# Tuning an antibody against a Mogibacterium stress response protein

The target is an Asp23/Gls24 family envelope stress response protein from Mogibacterium: MQVLNKSHYGAINITKQVMNKLVLDELLKYEDIVFPCSQTGKPLKKGFFSGINELLSSIEIHEAANGTYIVFYIIVKFGESINEISNAIFDSIERDFEMFSLVKPVEIKACIKGVQAEHLTRRDVEVIRTNE

The starting antibody Fv, numbered sequentially along each chain: VH: QVQLVQSGAEVKKPGASVKVSCKGSGYTLTRHFLHWVRQAPGQRLEWIGEIFPAIRHAKYNQKFKGRVTLTVDISASTAYMELSSLRSEDTAVYYCARLGSFSQFDIWGQGTLVTVSS VL: DVVMTQSPLSLPVTPGEPASISCRSSQSLHRSLLLPNLNWYLQKPGQSPQLLIYGAFFRASGVPDRFSGSGSGTDFTLKISRVEAEDVGVYYCMQADERPYTFGQGTKVEIK

Predicted complex (target, then binder):
Amino acid sequence: MQVLNKSHYGAINITKQVMNKLVLDELLKYEDIVFPCSQTGKPLKKGFFSGINELLSSIEIHEAANGTYIVFYIIVKFGESINEISNAIFDSIERDFEMFSLVKPVEIKACIKGVQAEHLTRRDVEVIRTNE
Amino acid sequence: QVQLVQSGAEVKKPGASVKVSCKGSGYTLTRHFLHWVRQAPGQRLEWIGEIFPAIRHAKYNQKFKGRVTLTVDISASTAYMELSSLRSEDTAVYYCARLGSFSQFDIWGQGTLVTVSS
Amino acid sequence: DVVMTQSPLSLPVTPGEPASISCRSSQSLHRSLLLPNLNWYLQKPGQSPQLLIYGAFFRASGVPDRFSGSGSGTDFTLKISRVEAEDVGVYYCMQADERPYTFGQGTKVEIK
Repeated sequence: MQVLNKSHYGAINITKQVMNKLVLDELLKYEDIVFPCSQTGKPLKKGFFSGINELLSSIEIHEAANGTYIVFYIIVKFGESINEISNAIFDSIERDFEMFSLVKPVEIKACIKGVQAEHLTRRDVEVIRTNE
Repeated sequence: QVQLVQSGAEVKKPGASVKVSCKGSGYTLTRHFLHWVRQAPGQRLEWIGEIFPAIRHAKYNQKFKGRVTLTVDISASTAYMELSSLRSEDTAVYYCARLGSFSQFDIWGQGTLVTVSS
Repeated sequence: DVVMTQSPLSLPVTPGEPASISCRSSQSLHRSLLLPNLNWYLQKPGQSPQLLIYGAFFRASGVPDRFSGSGSGTDFTLKISRVEAEDVGVYYCMQADERPYTFGQGTKVEIK
């Protein structure tokens, strides 16, 4: 376990796949509170026929010269502190990256596209954490 | 040093209620789920429920439906588990535990013995 | 509920011997996309449980490398390559794949 493939030439795509799965697994931990969505705010569902690719579309990993940028798109349950939820998710992602010996992301952005109560109300709120 | 410190042992009669506290220190309470688990003498560990303190969202094991309530006082960094309508089979050590990465309980309280006897 | 079944339930060992503990779930632990939500805890006499292995495979901080975890799907194993006196206690597997989270019966490891 101790070295997760970062030393492998040609492992860049595999590393991105690991990052996507780590982020998605953290979002799914918050079932009933946080709902992955598309960039346009459409709720994404996990089912036999939808497959994992539909859920992964809520996450964008961008590798730049200075490091990794992460964006995720979510709907949040009404009455919730968007800032507290977002920062809890950011902390979790950073801890997972550290445990997998991945370089800490330069930036993590939560894009809140809606608030779910009885009805879905559209929002366009961003919470951003930068590593500097 | 991250710690969870629980309230002291309790002795209760059947039909009463008990409220166990769990004070967190060394971390931000609102950044982790907090879970409750119990262990009756000589028995396996049993999950009671969880609370996400930032939003006071709780989920319970259906086995305890209607008898357990999880709450939190964020300003005191303290979570509470209240169990009502106590029975002798509720005699157990009750633990609070912090949820870490990969759905692991990385920090546990010291446990609170609750004894229910007539 | 997901039923977790451990074997053996009692495991007397001589110091220096290997030990192996099996944990089986009643359904595949599949909701995590990267690692199984399967953890191992040790409860030493008179103490709270402590984390040994998370994600079925990974040792928690400070856990000696004589402990290792393996498995997938429904079948998981904890191995101790050389049992030491301080390893006595009850070992539990726990699934956190779906609520309610559930534990195995425990395996009591003791020195013979």

All structures and binding outcomes here are computed predictions, not measurements.

1. With heavy-chain S103E, would the antibody hold the target more firmly? No, its predicted hold is far weaker. This CDR-H3 serine only grazes target K29, whereas glutamate presses against it without forming a salt bridge. Heavy-chain L99 loses contact with that lysine, and light-chain R99 loses its salt bridge to target E31. The longer side chain probably crowds its neighbours, so serine stays.

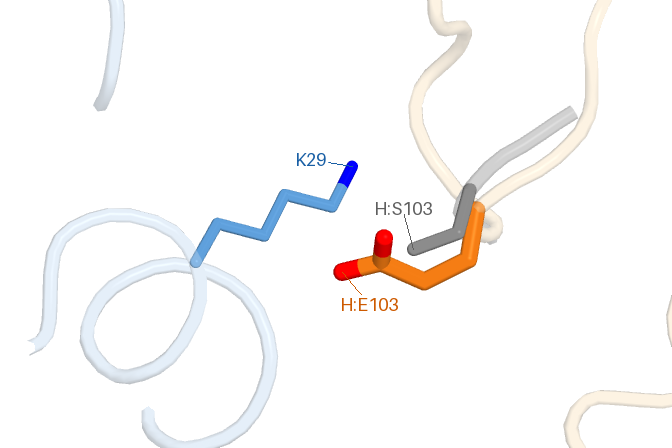
Heavy-chain S103E beside target K29, with the old side chain in gray, the new one in orange and the target in blue. In every panel, a dashed line is a polar contact in that particular model; the text goes by what most predictions agree on, which may be fewer bonds.

2. Is binding gained or reduced with heavy-chain R31Y? Predicted binding is reduced. In CDR-H1, arginine forms a salt bridge with target D91, although it also sits near the positive target R129. Tyrosine instead rests against target A88 and D91, while light-chain L35 loses contact with target F100. The ring seems a poor trade for the charge pair and is not kept.

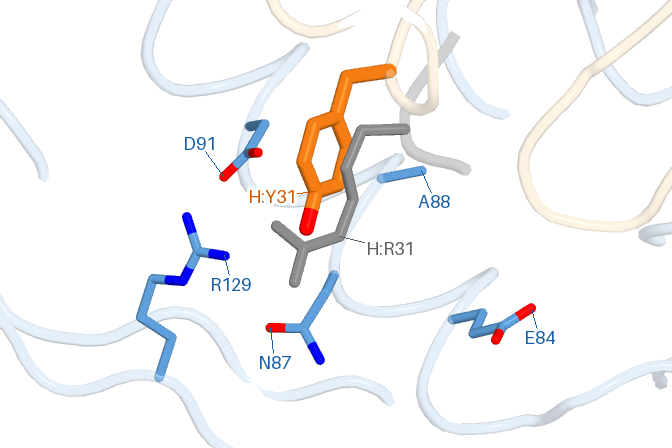
Heavy-chain R31Y with target A88, D91 and R129.

3. Is the antibody a worse binder after heavy-chain R31S + H32Y? No, it is predicted to bind better. Serine replaces the salt bridge to target D91 with a hydrogen bond, adds a backbone hydrogen bond to target R95 and removes the positive charge near target R129. Tyrosine lies against target R95, which histidine hardly reached. Either mutation could be responsible, and both enter the best design so far.

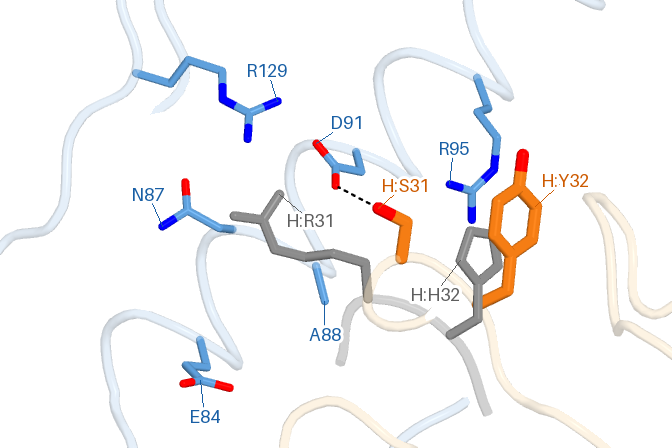
Heavy-chain R31S + H32Y with target D91, R95 and R129.

4. Does heavy-chain Y32W + F102Y weaken the interaction? Yes, the modelled interaction weakens greatly. Tryptophan still meets target R95. In CDR-H3, the new tyrosine keeps phenylalanine's contacts with target M99 and F100 but loses target L22, and light-chain L34 and L35 also give up hydrophobic contacts. A hydroxyl may be unwelcome in this greasy patch, though the larger tryptophan could also be to blame. Neither is kept.

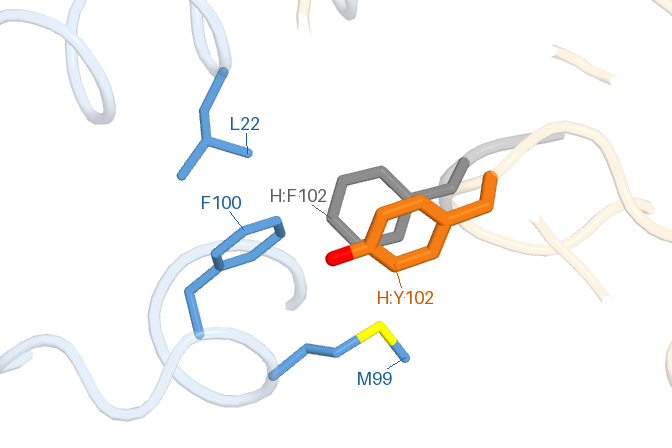
Heavy-chain F102Y with target L22, M99 and F100.

5. Does light-chain H30D represent an improvement in binding? Yes, a predicted improvement. This CDR-L1 position is peripheral: histidine brushes target K46, and aspartate brushes target I52. Nearby, light-chain L33 gains target N53 while losing target L24 and D25. A negative charge might suit the lysine's neighbourhood, but no salt bridge appears, and the contacts do not clearly explain the gain. Aspartate is carried forward.

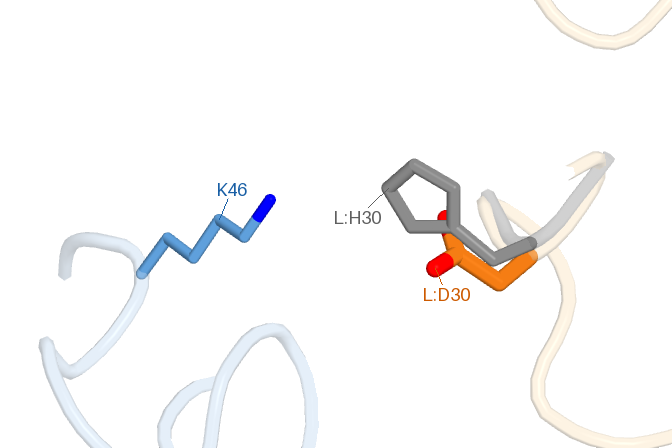
Light-chain H30D with target K46.

6. What is the effect of heavy-chain S101D + light-chain R31Y on binding? Negative, in the prediction. Heavy-chain S101 hydrogen-bonds to target D96 and touches target M99. Aspartate instead forms salt bridges with target K29 and R95, but sits near the acidic target E26 and D96. The light-chain tyrosine trades arginine's salt bridge with target E31 for contacts with target L28 and K46. Either exchange could be costly, and both are dropped.

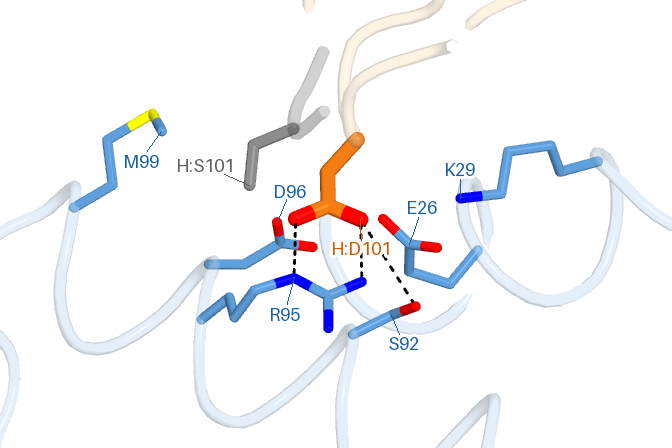
Heavy-chain S101D with target E26, K29, R95 and D96.

7. Would heavy-chain S103Y give a firmer hold on the target? No, the computed hold is much weaker. Where serine scarcely reaches target K29, tyrosine leans on it and hydrogen-bonds to the backbone of target D25. However, heavy-chain I55 loses target I33 and E80. As with glutamate, added bulk here seems to disturb the wider interface, so serine stays.

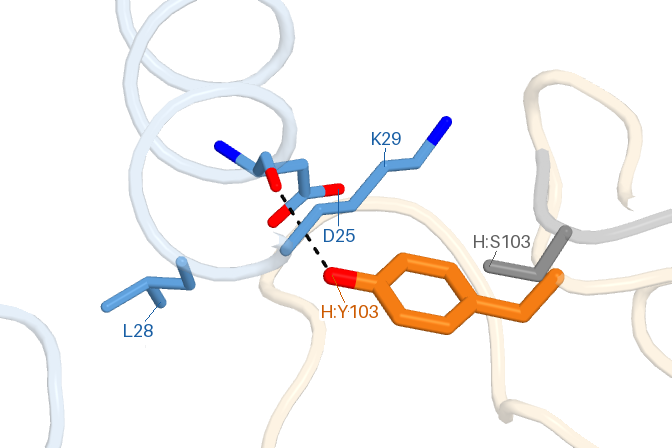
Heavy-chain S103Y with target D25, L28 and K29.

8. Does binding rise or fall with heavy-chain Y32Q? It is predicted to fall sharply. Glutamine still touches target R95, but heavy-chain S31 loses its hydrogen bond to target D91, and heavy-chain F33 loses target K29. Tyrosine's flat ring may both offer the arginine a better surface and steady CDR-H1 in a way that flexible glutamine cannot. Tyrosine is retained.

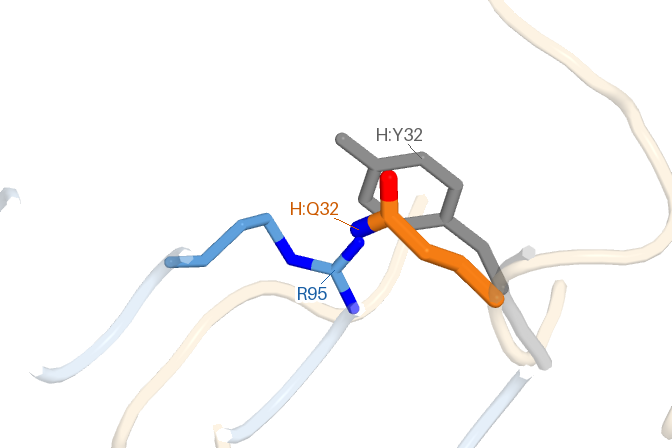
Heavy-chain Y32Q with target R95.

9. With heavy-chain S101D alone, is the antibody a worse binder than the best design so far? Yes, it is predicted to bind far worse. Aspartate again bridges to target K29 and R95 while giving up serine's hydrogen bond to target D96. Repulsion from target E26 and D96 probably outweighs the new pairs. The milder loss in step 6 suggests that light-chain R31Y softened the damage there, though it is untested alone. Serine stays.

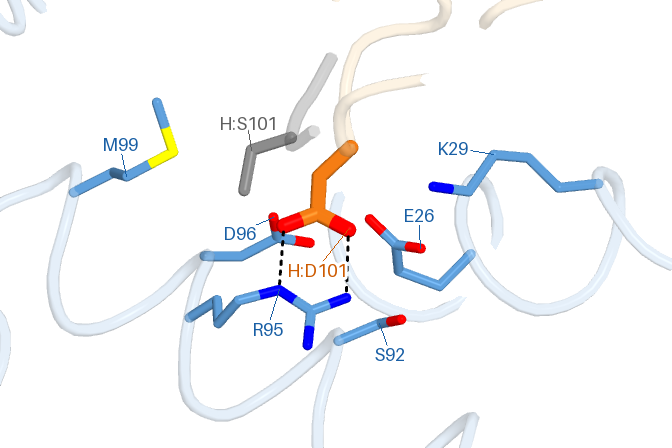
Heavy-chain S101D among target E26, K29, S92, R95, D96 and M99.

10. Does heavy-chain F33G weaken the interaction? Yes, the modelled interaction weakens. This CDR-H1 phenylalanine sits against target K29 and Y30, whereas glycine makes no lasting contact. Heavy-chain K59 also loses its salt bridge to target E31. Removing the ring likely leaves a gap and loosens the loop, so phenylalanine remains.

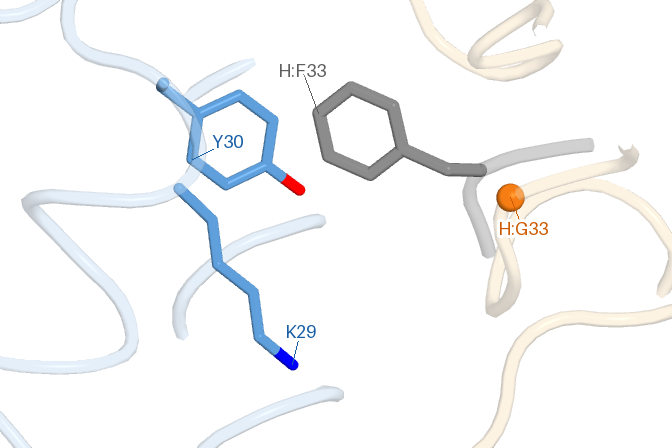
Heavy-chain F33G with target K29 and Y30.

11. Is the heavy-chain F52L variant an improvement? Yes, predicted binding improves. In CDR-H2, phenylalanine touches target Y30 and A88, while leucine keeps only the tyrosine. Heavy-chain I55 also loses target E80. A smaller hydrophobic side chain may fit more comfortably, but these lost contacts do not themselves explain the gain. Leucine joins the best design so far.

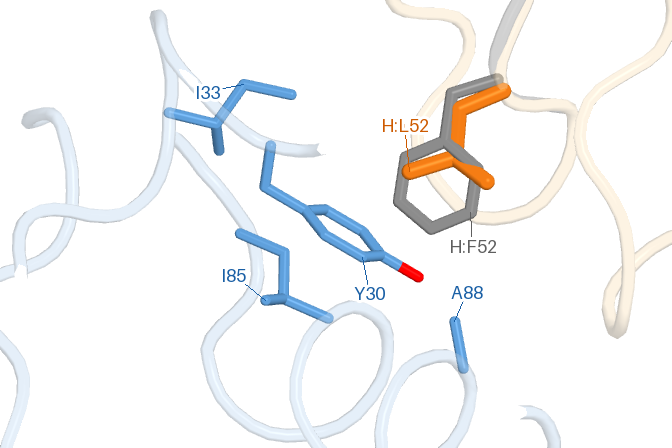
Heavy-chain F52L with target Y30, I33, I85 and A88.

12. What effect does heavy-chain S103R + light-chain D30T have on binding? The predicted effect is strongly negative. Arginine only skims target D25, L28 and K29, adding little to serine's faint contact, and threonine loses aspartate's light touch on target I52. Elsewhere, heavy-chain F102 loses target L22 and light-chain L34 loses target F100. Crowding at heavy-chain position 103 would fit steps 1 and 7, although threonine may contribute. Neither is kept.

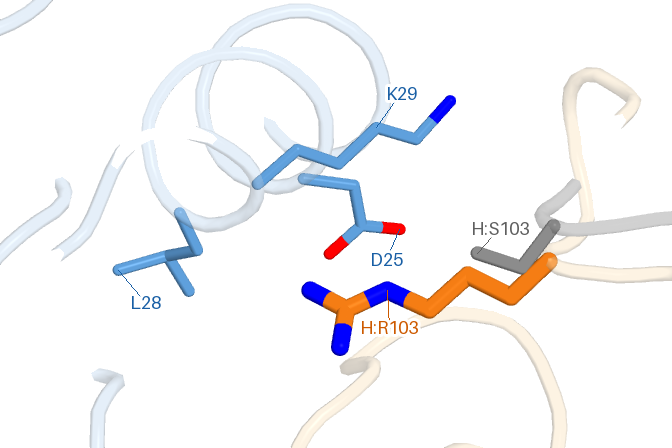
Heavy-chain S103R with target D25, L28 and K29.

13. Would the antibody grip the target more firmly with light-chain L34I? No, its predicted grip is about the same. Isoleucine preserves this CDR-L1 leucine's contacts with target K21, L22 and F100, losing only target V18. The patch appears to accept either hydrophobic shape. With nothing gained, leucine stays.

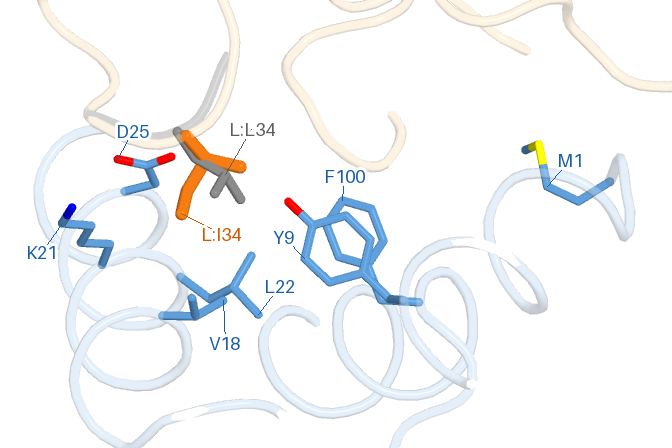
Light-chain L34I with target V18, K21, L22 and F100.

14. Is binding gained or reduced with heavy-chain S31H? Computed binding is reduced. Histidine keeps serine's hydrogen bonds to target D91 and R95 and adds contact with target A88, so the contacts offer no obvious cause. Together with tyrosine's result in step 2, this suggests that a bulky ring suits the position poorly. Serine is retained.

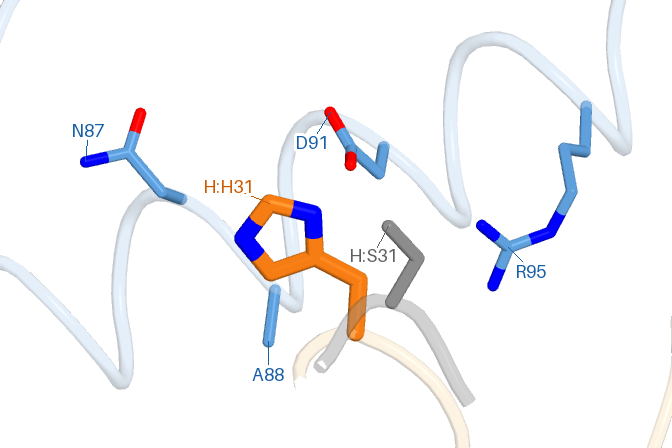
Heavy-chain S31H with target N87, A88, D91 and R95.

The best design overall carries heavy-chain R31S + H32Y + F52L and light-chain H30D, and is predicted to bind far better than the start. Its sequence: VH: QVQLVQSGAEVKKPGASVKVSCKGSGYTLTSYFLHWVRQAPGQRLEWIGEILPAIRHAKYNQKFKGRVTLTVDISASTAYMELSSLRSEDTAVYYCARLGSFSQFDIWGQGTLVTVSS VL: DVVMTQSPLSLPVTPGEPASISCRSSQSLDRSLLLPNLNWYLQKPGQSPQLLIYGAFFRASGVPDRFSGSGSGTDFTLKISRVEAEDVGVYYCMQADERPYTFGQGTKVEIK

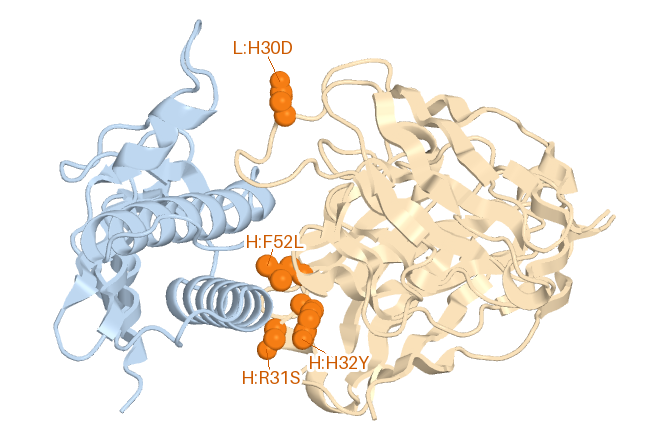
The final complex, with the target in pale blue, the antibody in pale orange and the side chains that differ from the start as orange spheres.

The predictions favor a binder that covers this target's hydrophobic surfaces with nonpolar side chains and aromatic rings. Heavy-chain F102 and light-chain L34, L35 and Y54 gather on the patch formed by target L22, M99 and F100, while light-chain L33 reaches target I52 and L56. Around target Y30, a ring at heavy-chain 33 is preferred to glycine, and leucine at heavy-chain 52 to phenylalanine. Target R95 is best met by tyrosine at heavy-chain 32.

Among the target's charged residues, the predictions often favor small polar side chains: serine at heavy-chain 31 for target D91, at heavy-chain 101 for target D96, and at heavy-chain 103 beside target K29. Positive heavy-chain K59 and light-chain R99 pair with the acidic loop at target E31 and D32, and aspartate is preferred to histidine at the peripheral light-chain 30.

The changes to avoid are bulk at heavy-chain 103, a ring at heavy-chain 31, negative charge at heavy-chain 101, and loss of the ring at heavy-chain 32 or 33. Against this target, a new contact or salt bridge is no guarantee of better predicted binding, because the side chain must also suit the space and charges around it.